# Shaping a nanobody interface against a TTHB210-like protein

The target is a TTHB210-like domain-containing protein from Thermus thermophilus: MNVSEALKGALPNFIPGLGTLYVDPSTLPEGPFLAYDRAGNLVKVVFMVPLKKLNESHKYVDIGTKTLRALGITRIDHVNLIPSGPHPGVSEPHYHIELVLVSVDQERKVLEGEPY

The starting binder is a nanobody (VHH): QVQLVESGGGLVQAGGTLKLSCAASGSTSGIQRMAWYRQAPGKQRELVASIDPVGITRYADSVKGRFTISKDNAENTLYLRMNSLKPEDTAVYYCKATRLEDSEWVDYWGQGTQVTVSS

Predicted starting complex, target first:
């Protein structure tokens, strides 16, 4: 499901630093979100983890393993942890945990900005 | 090392239907996206439709509702079903596969198949 379409345009279809997002609605609000560049190439897998869940009582393990396996991807290039305030689709403060498939330079180039 | 062979092109009257096929062989397990492009005489090659391993599809506005992309994973074959064909759909249609190799995308192209739509 395209996130921009699901939100009726409340978020742009392409977001600089993040790309075009797709999600299985059953995994909302945390994802995984599939982030594509303008050419339709998958750049990264993004999780939106509420800040309230980043505490000593919660444990996140094997993040993205199921998604990467389904995509036939055997390695990631790097991981981003990026704070975000509330926005359409995620009503509370959260982190983007991003499993990036391409090099740092390629990510910045094809997403037209710094990671968001 | 991905080889792509297109088939299914030909001459059809306006309003007709064609189904294109693209057989992929070689190192197909690493393919992250397959697509159909087309190029009319004197024009640049343009995206028609694409599909990824989880089934997310994209279409050019000019073909939405008329064309359907699909993939048979067991046969490693990409399809394009083209309905309600118009003379403006006349072009050479190319299959493309994009494989993620060492943190970079690598594109592989077929040789193309001609589609001609007469009025």
């Amino acid at each position: 499901m395209n996130v921009s379409e699901a939100l009726k345009g409340a978020l742009p279809n392409f977001i600089p630093g993040l790309g075009t997002l797709y999600v299985d609605p059953s995994t909302l609000p945390e994802g995984p979100f599939l982030a594509y560049d303008r050419a339709g190439n998958l750049v990264k897998v993004v999780f939106m983890v509420p800040l309230k869940k980043l505490n000593e009582s919660h444990k996140y393990v094997d993040i993205g393993t199921k998604t990467l396996r389904a995509l036939g991807i055997t390695r990631i290039d790097h991981v981003n942890l990026i704070p975000s305030g509330p926005h359409p689709g995620v009503s509370e403060p959260h982190y983007h945990i991003e499993l990036v498939l391409v090099s740092v330079d390629q990510e910045r180039k094809v997403l037209e900005g710094e990671p968001y | 090392q991905v080889q792509l062979v297109e088939s299914g092109g030909g001459l059809v009257q306006a309003g007709g239907t064609l189904k294109l096929s693209c057989a992929a062989s070689g190192s197909t397990s690493g393919i992250q996206r397959m697509a159909w492009y087309r190029q009319a005489p004197g024009k640049q090659r343009e995206l028609v439709a694409s599909i990824d391993p989880v089934g997310i599809t994209r279409y050019a506005d000019s073909v939405k509702g008329r064309f359907t992309i699909s993939k048979d994973n067991a046969e490693n074959t990409l399809y394009l079903r083209m309905n309600s064909l118009k003379p403006e759909d006349t072009a050479v249609y190319y299959c493309k596969a994009t494989r993620l190799e060492d943190s970079e995308w690598v594109d592989y192209w077929g040789q193309g198949t001609q589609v001609t739509v007469s009025s």

Numbering runs sequentially along each chain and follows no antibody scheme. All structures and binding outcomes here are in silico predictions, based on a model's assessment of the interface rather than on measurement.

The site spans strands, loops and helices of the target. In the binder's CDR1, Gln32 and Arg33 hydrogen-bond to the backbone of target Leu71 and Ala39, respectively. CDR2 covers target Tyr22, Tyr36 and Leu71. In CDR3, Ser103 hydrogen-bonds to target Arg75 and Asp77, while Trp105 lies against target Asn41, Leu42 and Val102.

Each candidate is made from, and compared with, the best design so far, called the reference.

## 1. Gln32Asn/Asp52Tyr/Arg58Lys

With Gln32Asn/Asp52Tyr/Arg58Lys, predicted affinity decreases. In the reference, Gln32 hydrogen-bonds to the backbone of target Leu71, Asp52 bonds to target Tyr36, and Arg58 rests on target Tyr22. The candidate cannot be placed reliably. A shorter amide and a bulky ring may disrupt both hydrogen bonds, but the mutations' effects cannot be separated.

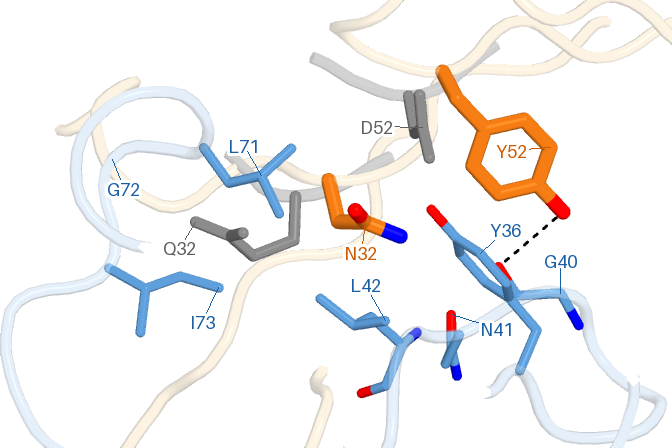
Gln32Asn and Asp52Tyr, with old side chains gray, new ones orange, and target residues including Tyr36, Leu71 and Ile73 blue. Here and below, any dashes link polar atoms that lie close in one sampled model; a bond that most other predictions lack is treated as absent in the text.

## 2. Asp102Gly

Asp102Gly is predicted to diminish binding. Asp102 only grazes target Arg75, so its contacts hardly explain why the candidate lacks a dependable pose. Glycine may loosen CDR3, or the negative charge may be useful near that arginine.

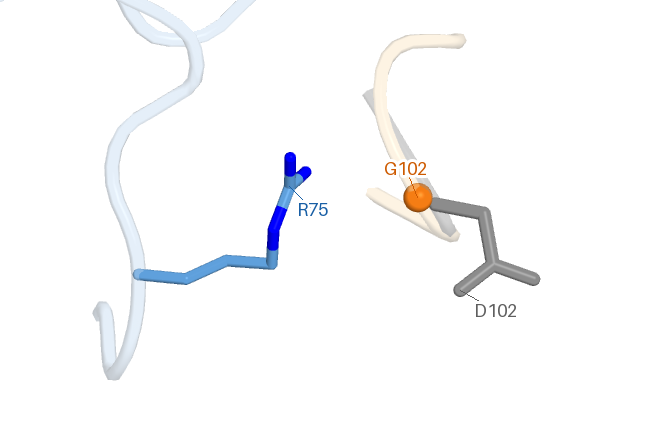
Asp102Gly beside target Arg75.

## 3. Thr98Ser

Thr98Ser leaves predicted binding essentially unchanged. Both side chains just brush target Asn41. Elsewhere, CDR3 gains contacts with target Leu101, Ser103 and Gln106, while binder Ile56 and Trp105 lose target Tyr36 and Val102, respectively. These shifts may cancel, and the reference stays.

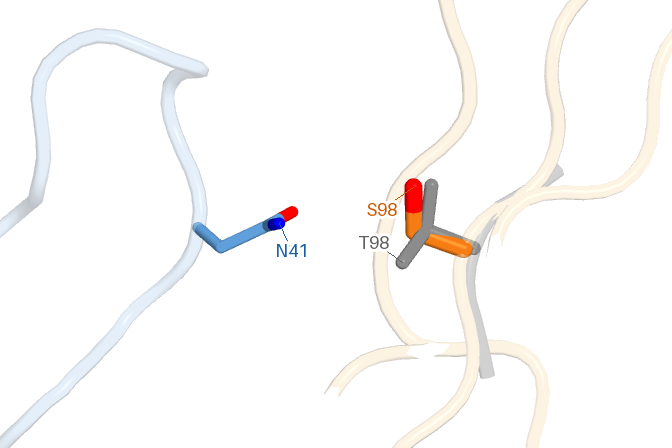
Thr98Ser beside target Asn41.

## 4. Arg58Ile/Ser103Tyr/Trp105Leu

The Arg58Ile/Ser103Tyr/Trp105Leu candidate is expected to be a weaker binder. Its placement is uncertain, so any explanation rests on the old contacts. Tyrosine may be too large where binder Ser103 bonds to target Arg75 and Asp77, and leucine offers less surface than tryptophan to target Asn41, Leu42 and Val102. The residue facing target Tyr22 changes too.

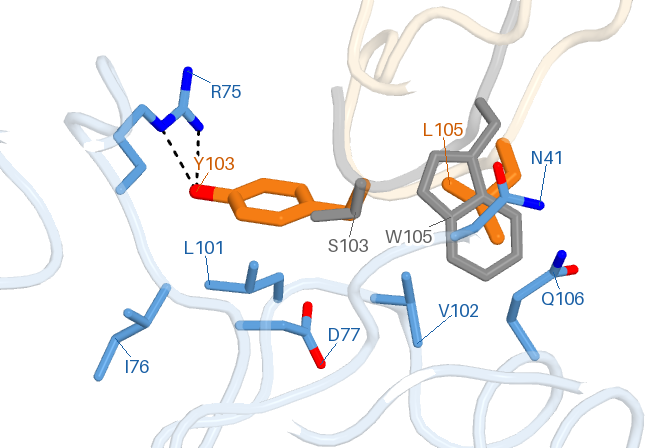
Ser103Tyr and Trp105Leu near target Asn41, Arg75, Asp77 and Val102.

## 5. Thr98Ser/Asp102Glu/Ser103Gly

Thr98Ser/Asp102Glu/Ser103Gly comes out behind in the prediction, and no trustworthy complex emerges. Thr98Ser alone is neutral in this background, which points toward the other two mutations. Glycine removes the hydroxyl that bonds to target Arg75 and Asp77, a plausible cost, though the longer acid at 102 could also matter.

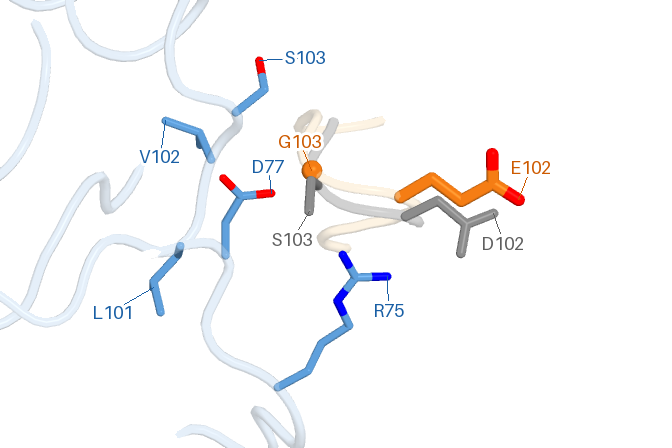
Ser103Gly and Asp102Glu near target Arg75, Asp77 and Val102.

## 6. Leu100Ile

Predicted affinity holds about level with Leu100Ile. Leucine only skims target Leu101 and Val102, whereas isoleucine settles against Leu101, and binder Asp102 gains a salt bridge to target Arg75. These added contacts bring no clear benefit, so the mutation is not kept.

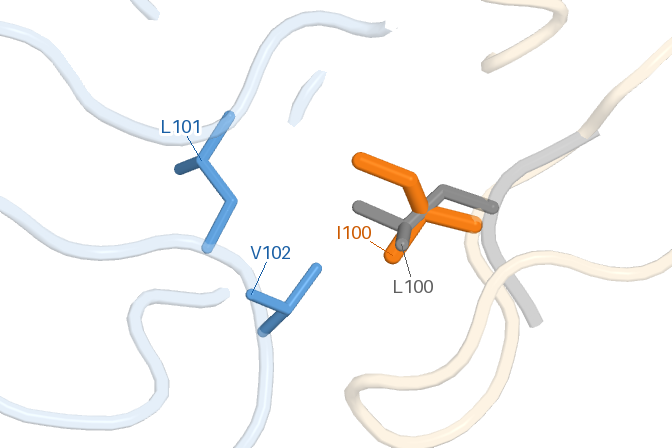
Leu100Ile beside target Leu101 and Val102.

## 7. Arg33Gln/Val54Met/Trp105Tyr

Arg33Gln/Val54Met/Trp105Tyr is predicted to boost binding greatly and becomes the reference. Gln33 keeps arginine's hydrogen bond to the backbone of target Ala39, adding bonds to the Gly40 backbone and to Asn41. Tyr105 preserves tryptophan's packing and also bonds to the backbone of target Leu42. Met54, like valine, sits on target Leu71.

Elsewhere, binder Arg58 now bonds to the backbone of target Arg38 and Ala39, and binder Asp52 packs against target Tyr36. Exposed loops offer free backbone groups, so better hydrogen bonding along target Arg38 to Leu42 is a likely explanation, though no single mutation can be credited.

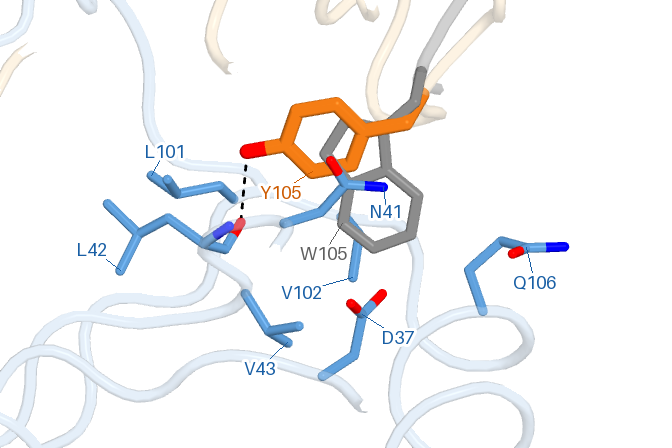
Trp105Tyr among target Asn41, Leu42 and Val102.

## 8. Gln33Asn/Met54Ile/Arg58Met

Predicted affinity increases with Gln33Asn/Met54Ile/Arg58Met, and all three mutations carry forward. Asn33 retains the bonds to target Ala39 and Asn41 but loses the one to Gly40. Ile54 touches target Ala70 as well as Leu71. Met58 gives up arginine's backbone bonds and lies across target Thr20, Tyr22 and Tyr36.

Binder Leu47 also meets target Ala39, and binder Glu104 bonds to target Ser103. Flexible, nonpolar methionine suits aromatic surfaces, so the combined gain may reflect packing that outweighs the lost hydrogen bonds.

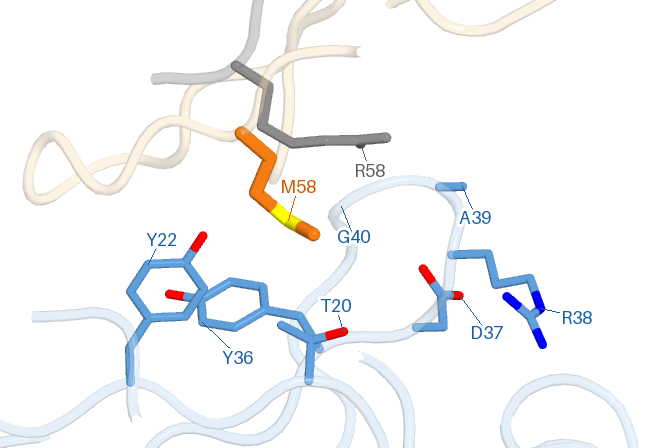
Arg58Met with target Thr20, Tyr22, Tyr36, Arg38 and Ala39.

## 9. Thr98Ser

In this background Thr98Ser comes out ahead in the prediction and joins the reference. Threonine packs against target Asn41, whereas serine scarcely reaches it, and binder Glu104 loses its bond to target Ser103. These contacts do not explain the gain. The same mutation is neutral in candidate 3, so its effect appears to depend on the surrounding residues.

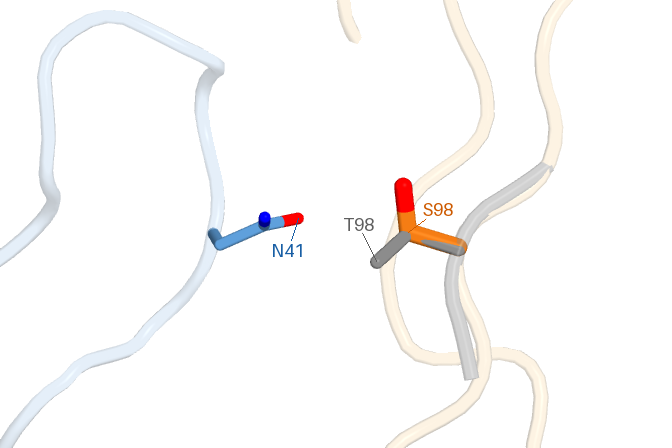
Thr98Ser next to target Asn41.

## 10. Asp52Tyr/Glu104His/Tyr105Thr

Predicted binding is sharply reduced by Asp52Tyr/Glu104His/Tyr105Thr, and the binding geometry becomes uncertain. In the reference, Asp52 bonds to target Tyr36, Glu104 touches target Gln106, and Tyr105 covers target Asn41, Leu42 and Val102. Threonine is probably too short to replace that ring and its hydrogen bond, while tyrosine at 52 may crowd its site.

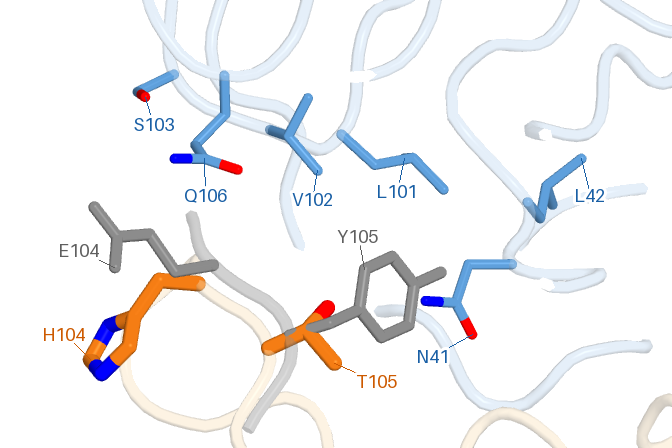
Tyr105Thr and Glu104His, laid onto the reference's pose, near target Asn41, Leu42, Val102 and Gln106.

## 11. Gln32Lys

Gln32Lys makes little difference to predicted binding and is not retained. Like glutamine, lysine bonds to the backbone of target Leu71 and leans on Ile73, and it adds a bond to the Gly72 backbone. Binder Ile54 also picks up target Ala70. Either long hydrogen-bond donor seems adequate here.

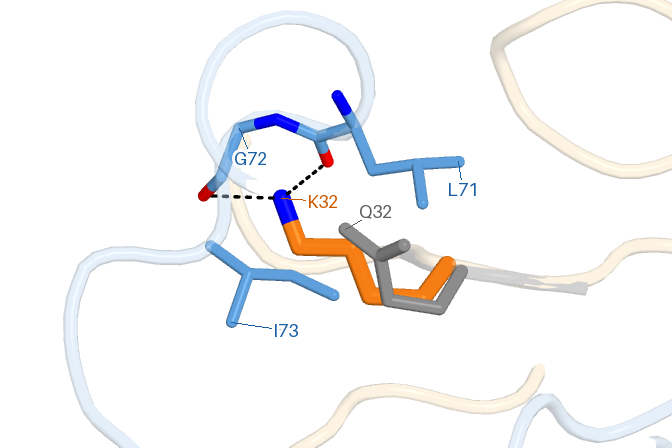
Gln32Lys with target Leu71, Gly72 and Ile73.

## 12. Pro53Val

Pro53Val comes out roughly even in the prediction, so proline stays. Both residues rest on target Leu71, suggesting that a compact nonpolar side chain suffices. Binder Met58 loses contact with target Tyr36 at no evident cost.

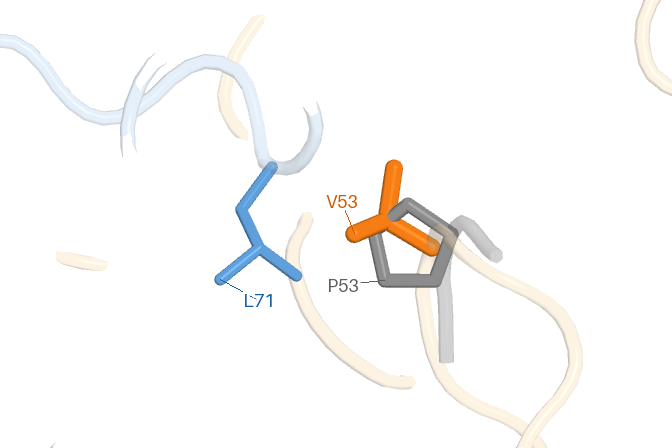
Pro53Val beside target Leu71.

## 13. Pro53Val/Ile56Val/Glu104Arg

With Pro53Val/Ile56Val/Glu104Arg, predicted binding is about the same, and the reference stands. Each position keeps its target partners: Leu71 for 53, Tyr22 and Tyr36 for 56, and Gln106 for 104. Tolerance of the charge reversal suggests that the contact at 104 depends little on charge.

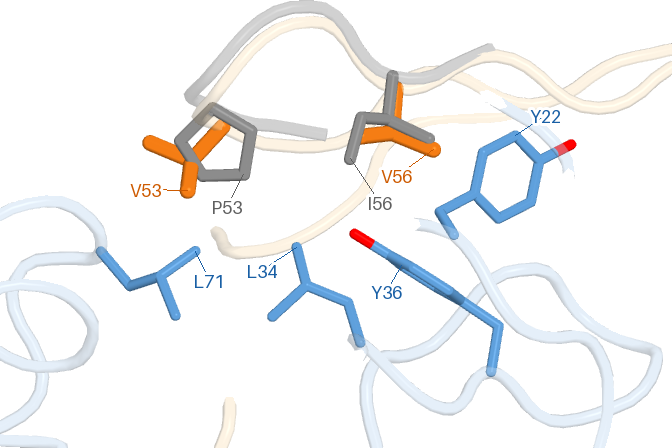
Ile56Val and Pro53Val with target Tyr22, Leu34, Tyr36 and Leu71.

## 14. Ile56Arg/Met58Leu/Asp102Lys

Ile56Arg/Met58Leu/Asp102Lys is expected to give a much weaker binder. Arg56 maintains the packing against target Tyr22 and Tyr36 and even hydrogen-bonds to the latter. However, Leu58 only brushes target Tyr22 and Gly40, losing methionine's broad coverage. Lys102 trades the salt bridge with target Arg75 for a backbone hydrogen bond. Lost packing and neighbouring positive charges could both contribute.

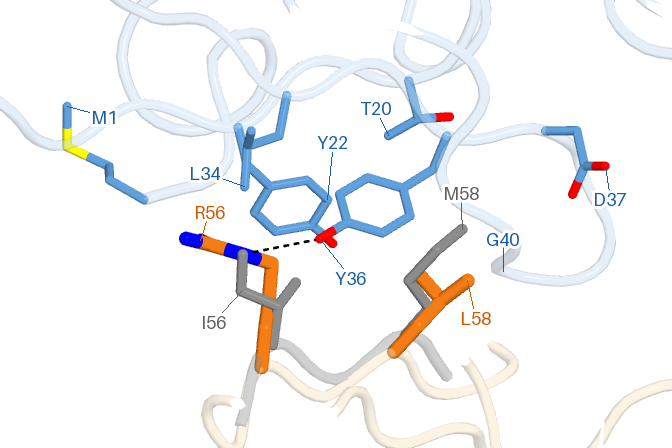
Met58Leu and Ile56Arg near target Thr20, Tyr22, Tyr36 and Gly40.

## 15. Ile54Val/Ile56Tyr/Met58Tyr

Predicted affinity decreases steeply with Ile54Val/Ile56Tyr/Met58Tyr. Val54 still meets target Leu71, and Tyr56 adds target Leu34 to the existing contacts with Tyr22 and Tyr36. Tyr58, unlike methionine, finds no lasting partner. Lost packing at 58 is shared with candidate 14 and is a plausible cause, although neither candidate isolates it.

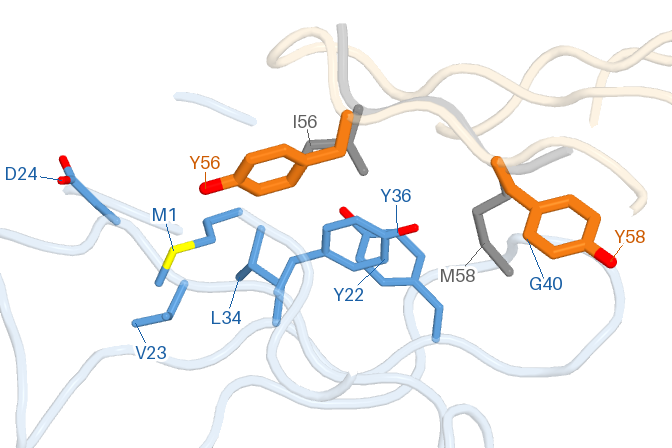
Ile56Tyr and Met58Tyr near target Tyr22, Leu34 and Tyr36.

## 16. Asp52Ala/Ile56Val/Ser103His

Asp52Ala/Ile56Val/Ser103His falls far behind in the prediction. Ala52 touches target Tyr36 but loses aspartate's hydrogen bond. Val56 keeps its contacts, as in candidate 13. His103 retains the bond to target Asp77 and the backbone pairing with target Ser103, gains a bond to Arg75, and loses contact with Val102. The missing bond at 52 or the added bulk at 103 may be responsible.

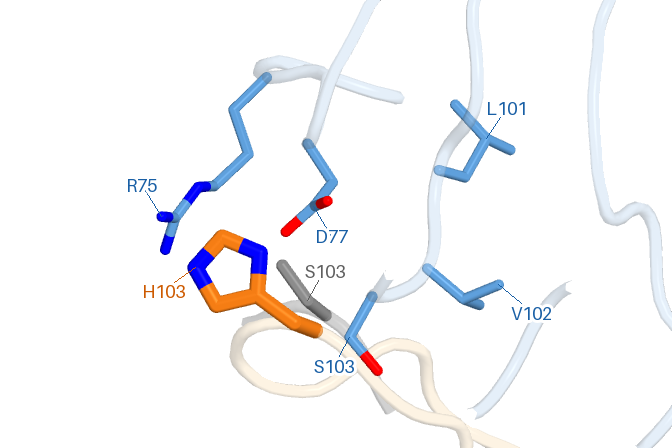
Ser103His with target Arg75, Asp77, Val102 and Ser103.

## The resulting design

Candidate 9 is the best overall and is predicted to bind far better than the starting nanobody. It carries Arg33Asn/Val54Ile/Arg58Met/Thr98Ser/Trp105Tyr. Its interface is modelled with confidence and extends to the framework, where binder Lys64 forms a salt bridge with target Glu5.

Its sequence is: QVQLVESGGGLVQAGGTLKLSCAASGSTSGIQNMAWYRQAPGKQRELVASIDPIGITMYADSVKGRFTISKDNAENTLYLRMNSLKPEDTAVYYCKASRLEDSEYVDYWGQGTQVTVSS

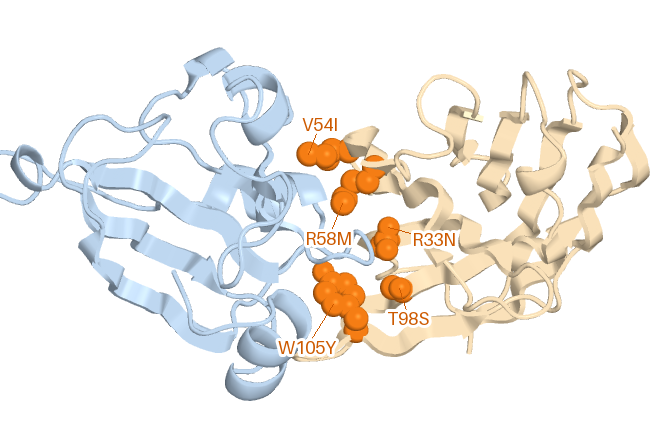
The whole final complex, with the target pale blue, the binder pale orange, and side chains that differ from the start as orange spheres.

## What this target wants from a binder

Along the target's Ala39 to Leu42 loop, the predictions favor hydrogen-bonding partners: a neutral amide at binder position 33 and tyrosine at 105. They favor nonpolar residues at 53 and 54 against target Leu71, and isoleucine or valine at 56 with methionine at 58 over target Tyr22 and Tyr36. Most of these preferences are inferred from combined mutations.

They also favor keeping a long donor at 32 for the target's Leu71 backbone, Asp52 for target Tyr36, Asp102 near target Arg75, and the small, polar Ser103 against target Asp77. Serine at 98 helps only in the later background, and position 104 appears tolerant.

The changes to avoid are glycine at 102 and, with less certainty because they come in combinations, replacing binder Asp52 or Ser103, removing the ring at 105, putting a positive charge at 102, or exchanging Met58 for leucine or tyrosine.